The starting design is a 76-residue, largely helical minibinder that rests two of its helices and the nearby loops against histone deacetylase complex subunit SAP18, from Heterotrichida. Every structure and binding effect here comes from computation, not measurement.

Target sequence: MDRRRIDRKKTCPLLLRVFWKEEQEISPESLKNRGNELEQDEVRLYTWKDATFREIADMLKEHIPGTRRKNAELNFYFIRPNLEGGLERKDIGTVNTIKRGEVDFMTLNQLRFVTGDYLGLTIKYTWNNLKDLYSV

Starting binder sequence: SNEEVEKEIEEIVKKYFPEIFPEFRDFKDLLNFIRMLFRNAGVDYNKLKEEAGEDFLQVLKDKLKEVLKEKGWEPQ

Predicted starting complex, target first:
Amino acid sequence: MDRRRIDRKKTCPLLLRVFWKEEQEISPESLKNRGNELEQDEVRLYTWKDATFREIADMLKEHIPGTRRKNAELNFYFIRPNLEGGLERKDIGTVNTIKRGEVDFMTLNQLRFVTGDYLGLTIKYTWNNLKDLYSV
Amino acid sequence: SNEEVEKEIEEIVKKYFPEIFPEFRDFKDLLNFIRMLFRNAGVDYNKLKEEAGEDFLQVLKDKLKEVLKEKGWEPQ
């Protein structure tokens, strides 16, 4: 692992474009073919390459209500350019809103994030009973 | 005026972070960027907003200057 640390006070933050859906996955084709009129929810985050996915998940709580729910699991993946002029998906893993896991400690730098990559997010809920579905 | 304070905040952010400034589509994007800077500096943005009320933009501007100085950022 590269032990070089980002000096955040000397490094201009980067833009992380997050596209998200509840219970559904975002395909690379849906982002490339915007003319199919799919509505995509986007959140723009500003951070550094040493940000962990736990930190990213915490930032998303300020933007996406579903990421604050106790029964939510946040499934992350990149959607990034390939050599053929299209987009491809690269799976990252899951951050649970309550339980700690391995993805919590992974960073954008470790996963070789670069400008132009999109961060995809699928929020999946664990439903213990129908009351969770109809809670308002 | 709030418009005048907004432009002052924009000028500060543009001066310190010229590389990211073109990525902001509107003032809301710029506020989200500032929220991230405050988070990194240990400043509670939501508490500052609640306590400032109608003076929020002026308080935000003053706090932004303080954070940039404390973190050692230099204008470019």
């Amino acid at each position: 692992m590269d032990r070089r640390r980002i000096d955040r006070k000397k490094t201009c933050p980067l833009l992380l474009r997050v596209f998200w859906k509840e219970e559904q996955e975002i395909s690379p084709e849906s982002l490339k073919n915007r003319g199919n009129e799919l509505e995509q929810d986007e959140v723009r985050l500003y951070t550094w390459k040493d940000a962990t996915f736990r930190e990213i998940a915490d930032m998303l709580k300020e933007h996406i209500p579903g990421t604050r729910r106790k029964n939510a699991e946040l499934n992350f993946y990149f959607i990034r350019p390939n050599l053929e002029g299209g987009l491809e998906r690269k799976d990252i893993g899951t951050v649970n809103t309550i339980k700690r896991g391995e993805v919590d400690f992974m960073t954008l730098n470790q996963l070789r994030f670069v400008t132009g990559d999109y961060l995809g997010l699928t929020i999946k809920y664990t439903w213990n009973n129908l009351k969770d579905l109809y809670s308002v | 005026s709030n418009e005048e304070v907004e432009k002052e905040i924009e000028e500060i952010v543009k001066k310190y972070f010229p590389e990211i400034f073109p990525e902001f589509r509107d003032f809301k994007d710029l506020l989200n960027f500032i929220r991230m800077l405050f988070r990194n500096a240990g400043v509670d943005y939501n508490k500052l907003k609640e306590e400032a009320g109608e003076d929020f933009l002026q308080v935000l501007k003053d706090k932004l200057k303080e954070v940039l100085k404390e973190k050692g950022w230099e204008p470019q």

The binder's F17, I20, F24, F33 and M36 cover a patch formed by the target's C12, P13, L14, Y46 and W48. Beside it, binder E23, R25 and D29 gather around target R44, with D29 making a salt bridge. Binder R35 and R39 pair with acidic residues on a target helix, both with E62 and R39 also with D58. Binder N40 hydrogen-bonds to target R8, and binder W73 lies along the target loop from R8 to T11.

Each candidate carries one or two swaps in the binder and is compared with the best design so far.

What happens with N40->Y, in the binder's third helix?

Prediction: The effect is positive. The asparagine touched target W48 and hydrogen-bonded to target R8. Tyrosine gives up that bond but packs against both residues, and its broad ring may suit their flat side chains better. Binder W73 also trades its contacts with target K10 and T11 for one with W48 and hydrogen bonds to the backbone of R8 and K9. The swap is kept.

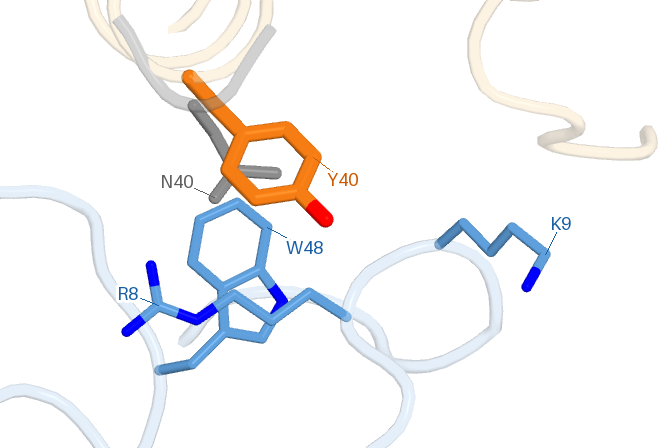
N40->Y beside target R8, K9 and W48, with the old side chain in gray, the new one in orange and target residues in blue. Each close-up shows one of several predicted models, with close polar atoms joined by dashes; the text follows the consensus of the predictions, so the two can differ.

How does the pair of loop swaps R25->W/W73->A fare?

Prediction: This candidate is far less likely to bind, by the model. Binder R25 lay against target R44 despite their like charges, while binder W73 held the target's R8, K9 and W48. With the swaps, no reliable binding arrangement emerges. Losing the large ring at 73 or adding one at 25 could be responsible, and the pair cannot separate them.

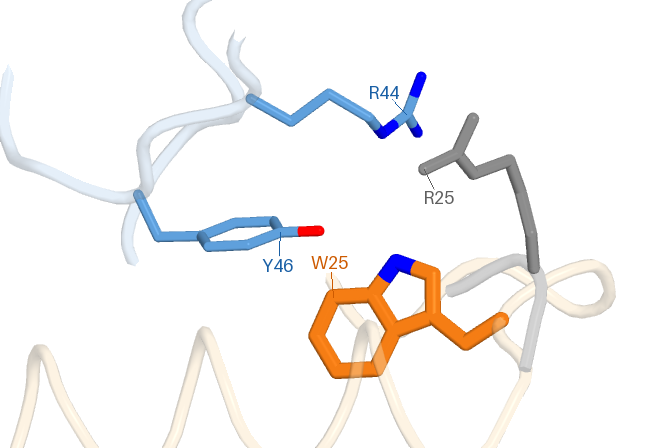
R25->W laid onto the earlier design's pose, with target R44 and Y46.

What does F33->G do in the third helix?

Prediction: The effect is strongly negative. Binder F33 sat against target P13 and Y46, and with glycine the model cannot place the binder with confidence. Removing the ring probably leaves a hollow in the nonpolar interface, and glycine also tends to destabilize helices.

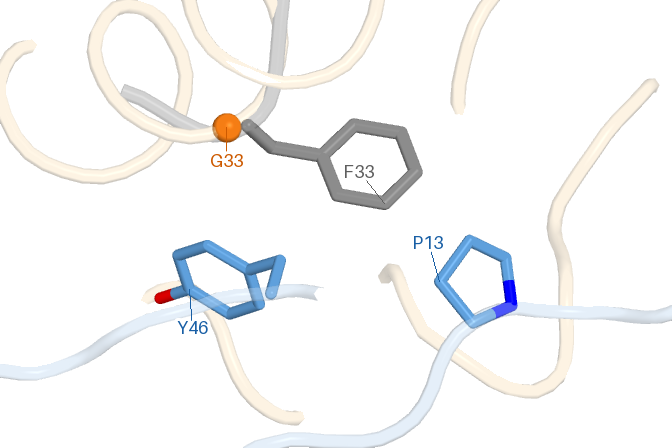
F33->G laid onto the earlier design's pose, with target P13 and Y46.

What about F24->Y, in the loop after the second helix?

Prediction: The swap is expected to hurt badly. Binder F24 pressed against target Y46, and although tyrosine adds only a hydroxyl, the complex becomes uncertain. The site may lack room for that group, or a partner to satisfy it.

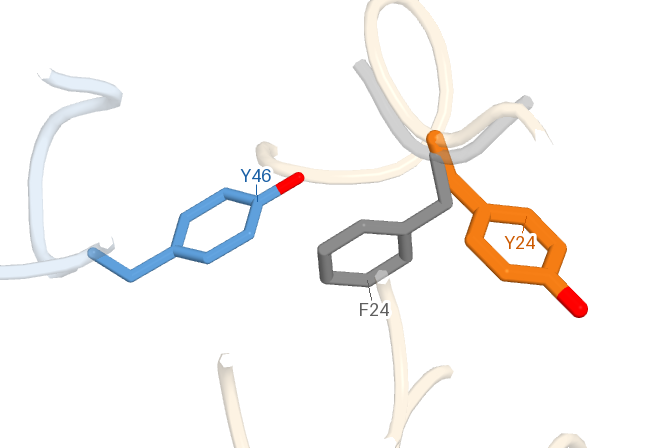
F24->Y with target Y46.

What comes of combining F24->R/F33->W?

Prediction: Binding becomes much less likely, by the model. Both binder phenylalanines touched target Y46, and F33 also touched P13. The candidate brings a charge and a bulkier ring to this patch and has no dependable fit. This pair alone cannot show which swap does the damage.

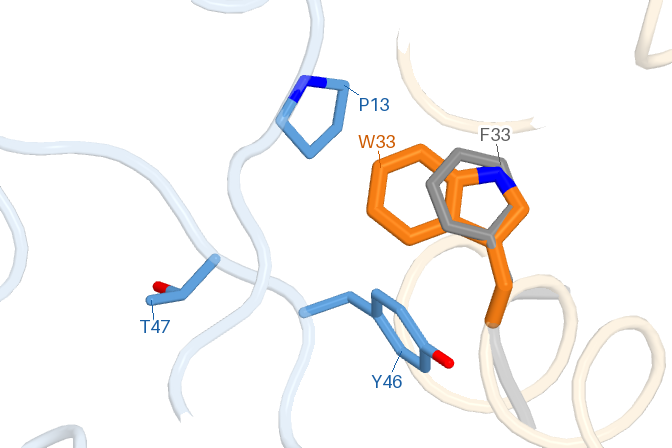
F33->W laid onto the earlier design's pose, with target P13, Y46 and T47.

How does F33->T compare?

Prediction: The effect is sharply negative, and the binder's position is left in doubt. Threonine is short, polar and branched near the backbone, so it probably cannot replace the flat face that phenylalanine offered target P13 and Y46.

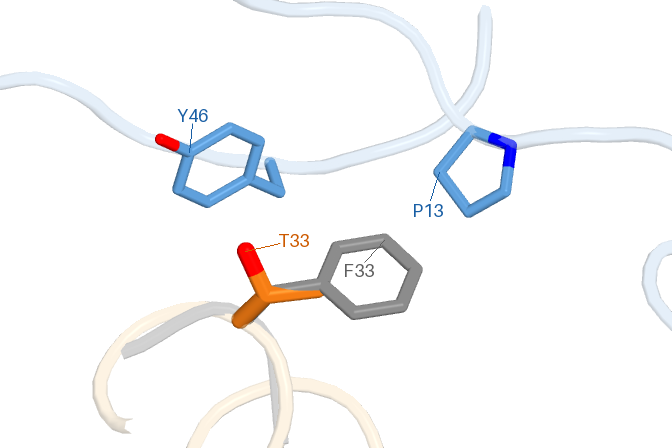
F33->T laid onto the earlier design's pose, with target P13 and Y46.

What follows from I20->G, in the second helix?

Prediction: This is expected to hurt a great deal. Binder I20 reached target C12, L14, L15 and Y46, whereas glycine makes no lasting contact and the binder shifts. Binder F21 moves onto target C12 and Y46, but binder E19 loses C12, E23 loses L15, and W73 loses its bond to the R8 backbone. The isoleucine seems to set how the whole binder sits.

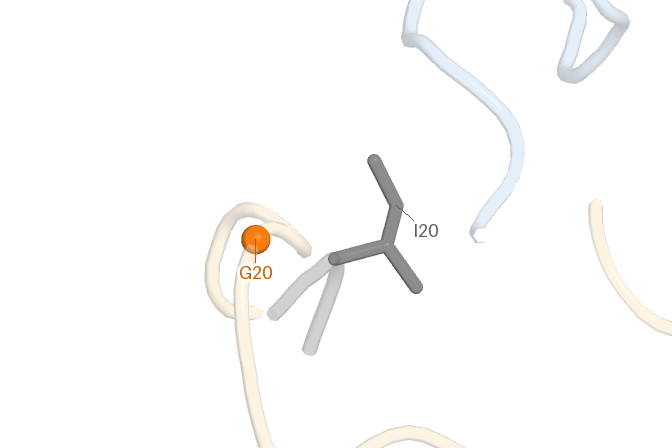
I20->G, with the old binder laid onto the new pose and no target residue close enough to draw.

What does F33->W do on its own?

Prediction: The candidate is far less likely to bind, by the model. Tryptophan is aromatic too, yet no trustworthy complex forms, suggesting that the space by target P13 and Y46 fits phenylalanine closely. This swap is enough for a large loss even without F24->R.

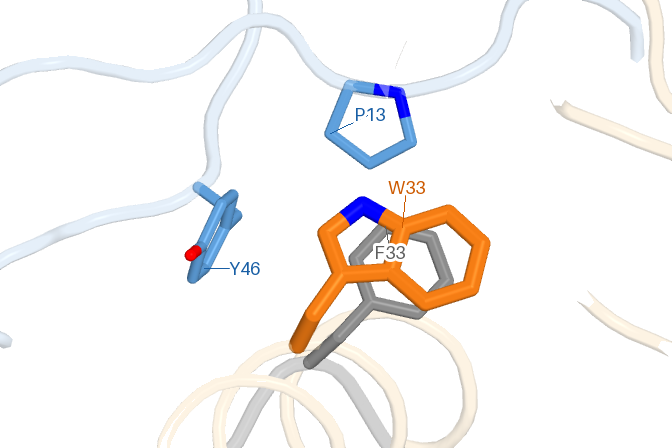
F33->W with target P13 and Y46.

And F33->S?

Prediction: Here the effect is strongly negative. Small, polar serine offers little surface to target P13 and Y46, and the model finds no convincing placement. With smaller and larger replacements all faring poorly, position 33 appears to need both the size and the nonpolar character of phenylalanine.

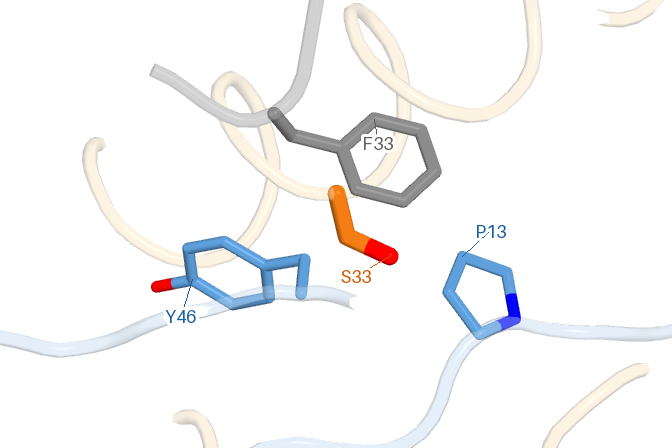
F33->S with target P13 and Y46.

What is the result of R39->W/W73->Y, in the third helix and the C-terminal loop?

Prediction: Together the swaps are expected to help. By this stage binder R39 lay against target D58 and M59 without its original salt bridges, and tryptophan extends that packing to E62. Binder Y73 stays on target K9 but lacks the old tryptophan's backbone bonds and W48 contact. Meanwhile, binder Y40 leaves target R8, hydrogen-bonds to T47 and E55, and packs on E55. Better coverage of the target helix is a plausible reason, though neither swap can be credited alone. Both are carried forward.

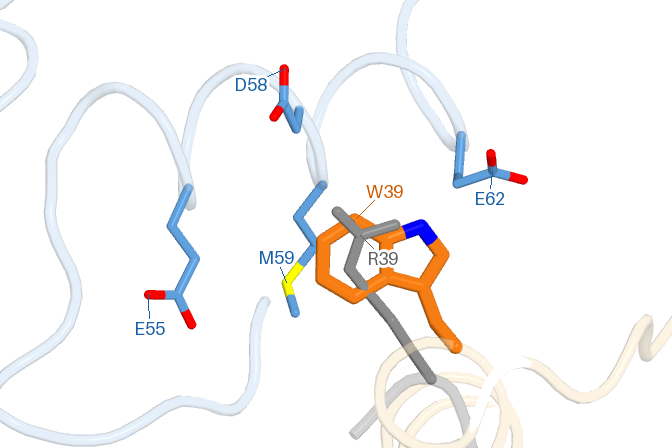
R39->W with target E55, D58, M59 and E62.

What does the loop swap R25->K change?

Prediction: The effect is negative. Binder R25 touched target L38 and R44, while lysine touches only R44. The close approach of like charges disappears and binder D29 gains a hydrogen bond to target Y46, but binder E23 loses target L15. Arginine's longer reach and flat tip may be worth more here than relief from repulsion.

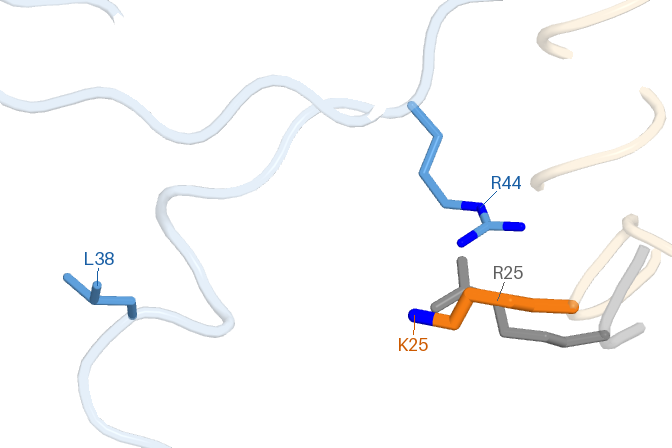
R25->K with target L38 and R44.

How does F24->R fare by itself?

Prediction: It is expected to hurt severely. Arginine does not maintain phenylalanine's contact with target Y46. Binder F17 also loses target C12 and P13, and binder I20 loses L14. New contacts from binder R35 and W39 to the target's E55, E62 and H63 do not compensate. Taken with F24->Y, this suggests that position 24 needs a wholly nonpolar side chain.

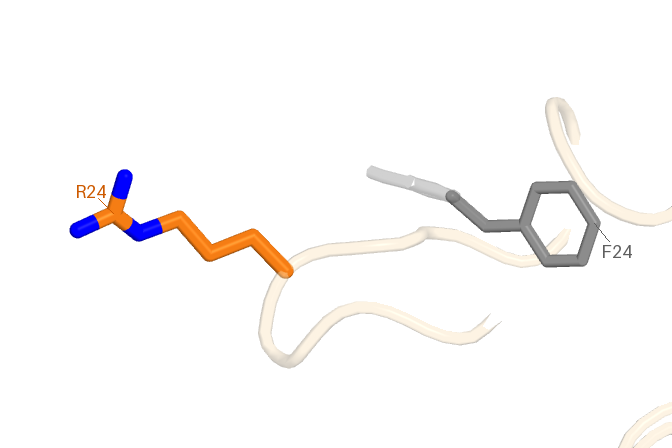
F24->R, with the old binder laid onto the new pose and no target residue close enough to draw.

What happens when R35->E reverses a charge in the third helix?

Prediction: The likelihood of binding is essentially unchanged. Binder R35 formed a salt bridge with target E62, glutamate has no steady partner, and binder M36 loses target P13. The bridge apparently adds little, perhaps because water competes well for exposed charges. The best design so far keeps R35.

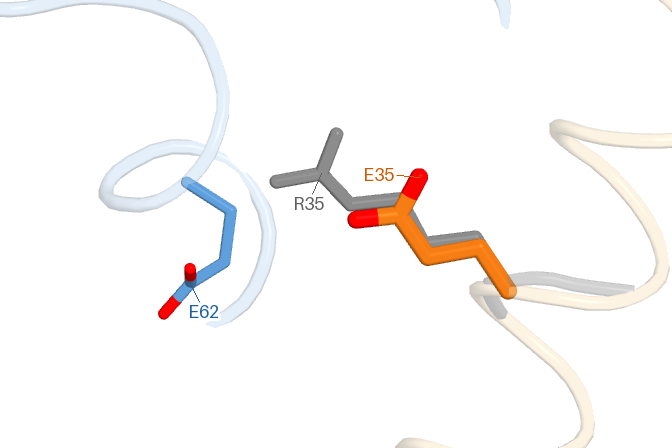
R35->E with target E62.

What if Y40->N restores the original residue?

Prediction: The effect is heavily negative. Binder Y40 hydrogen-bonded to target T47 and E55 and packed against W48, E55 and M59. Asparagine is probably too short to span these, and the binding arrangement becomes uncertain. The starting design did accommodate asparagine, so the swaps at 39 and 73 may have increased the reliance on tyrosine.

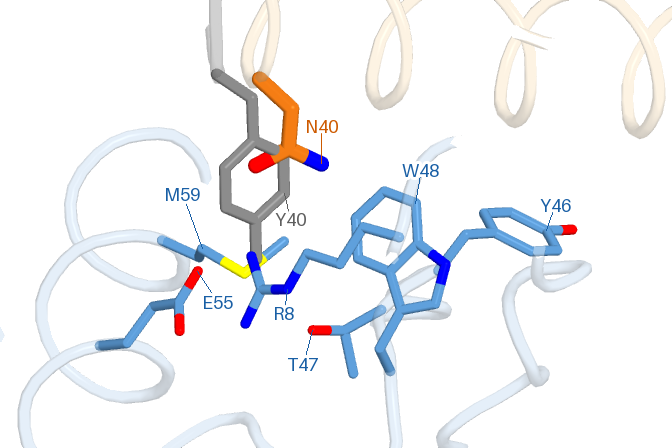
Y40->N with target R8, Y46, T47, W48, E55 and M59.

What does K71->E do in the fifth helix?

Prediction: This candidate is more likely to bind, by the model. Binder K71 only grazed target K9, whereas E71 hydrogen-bonds to it through the binder's backbone. The side chain's role is therefore probably indirect: a negative charge may let this end of the binder settle nearer the target's positive R8, K9 and K10. The swap joins the best design so far.

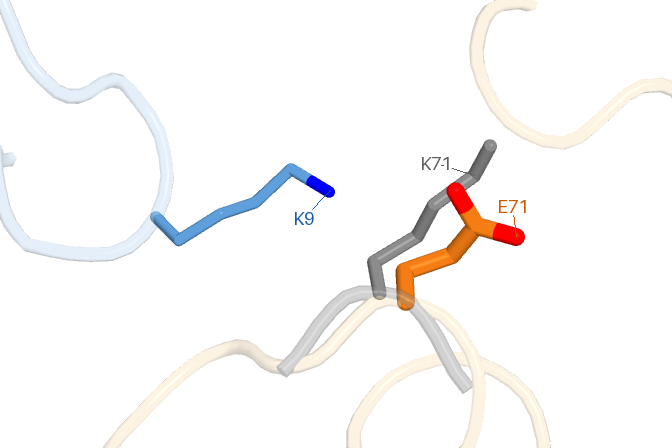
K71->E with target K9.

How about E74->I, in the C-terminal loop?

Prediction: A large negative effect results. Binder E74 made a backbone-to-backbone hydrogen bond with target K9 and rested against K10, while isoleucine scarcely reaches either. The lost charge or isoleucine's branched shape may keep the backbone from lining up with the target loop.

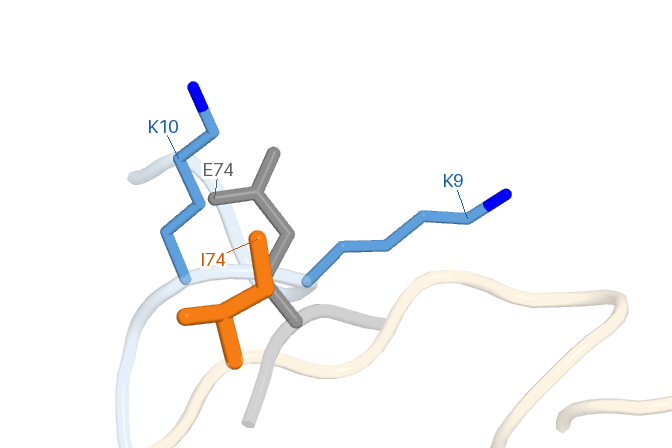
E74->I with target K9 and K10.

What is the effect of E71->M?

Prediction: The swap is expected to hurt. Methionine only brushes target K9, and the backbone bonds from binder positions 71 and 74 both disappear. Binder M36 loses target P13 and binder Y40 packs less on E55, although binder Y73 gains a bond to the target's R8 backbone. Since neutral methionine and positive lysine both trail glutamate, the negative charge itself probably matters.

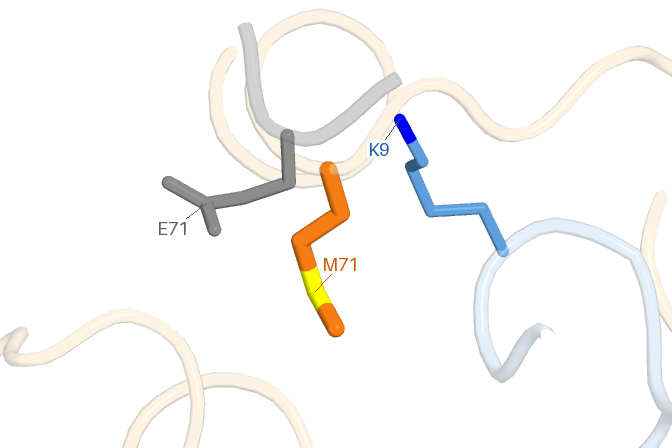
E71->M with target K9.

The best design overall carries R39->W/N40->Y/K71->E/W73->Y. By the model, it is far more likely to bind than the starting design, and its interface is predicted with confidence.

Final binder sequence: SNEEVEKEIEEIVKKYFPEIFPEFRDFKDLLNFIRMLFWYAGVDYNKLKEEAGEDFLQVLKDKLKEVLKEEGYEPQ

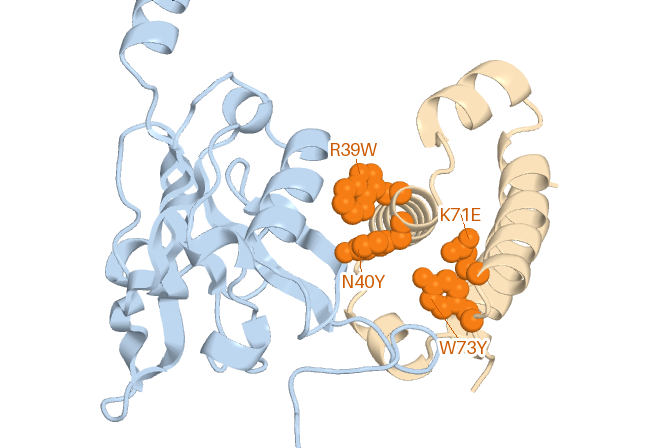
The whole final complex, with the target in pale blue, the binder in pale orange and side chains that differ from the start as orange spheres.

The predictions favor a closely fitted nonpolar center over the target's C12, P13, L14, L15 and Y46. Keep isoleucine at binder position 20 and phenylalanine at 24 and 33, with F17 and M36 adding untested support. Avoid opening cavities at 20 or 33, enlarging 33, or adding polar groups at 24 or 33.

Toward the target's W48 and its helix, the model favors tyrosine at binder position 40, where it can both pack and hydrogen-bond to target T47 and E55. Tryptophan at 39 covers target D58, M59 and E62, though its predicted benefit is seen only together with tyrosine at 73.

Facing the target's positive loop from R8 to K10, the predictions favor glutamate at binder positions 71 and 74 over the nonpolar replacements tried, with an aromatic ring at 73 in the best design. Elsewhere, charge alone is a poor guide: arginine at binder position 25 is preferred to lysine even beside target R44, while the salt bridge from binder position 35 appears dispensable.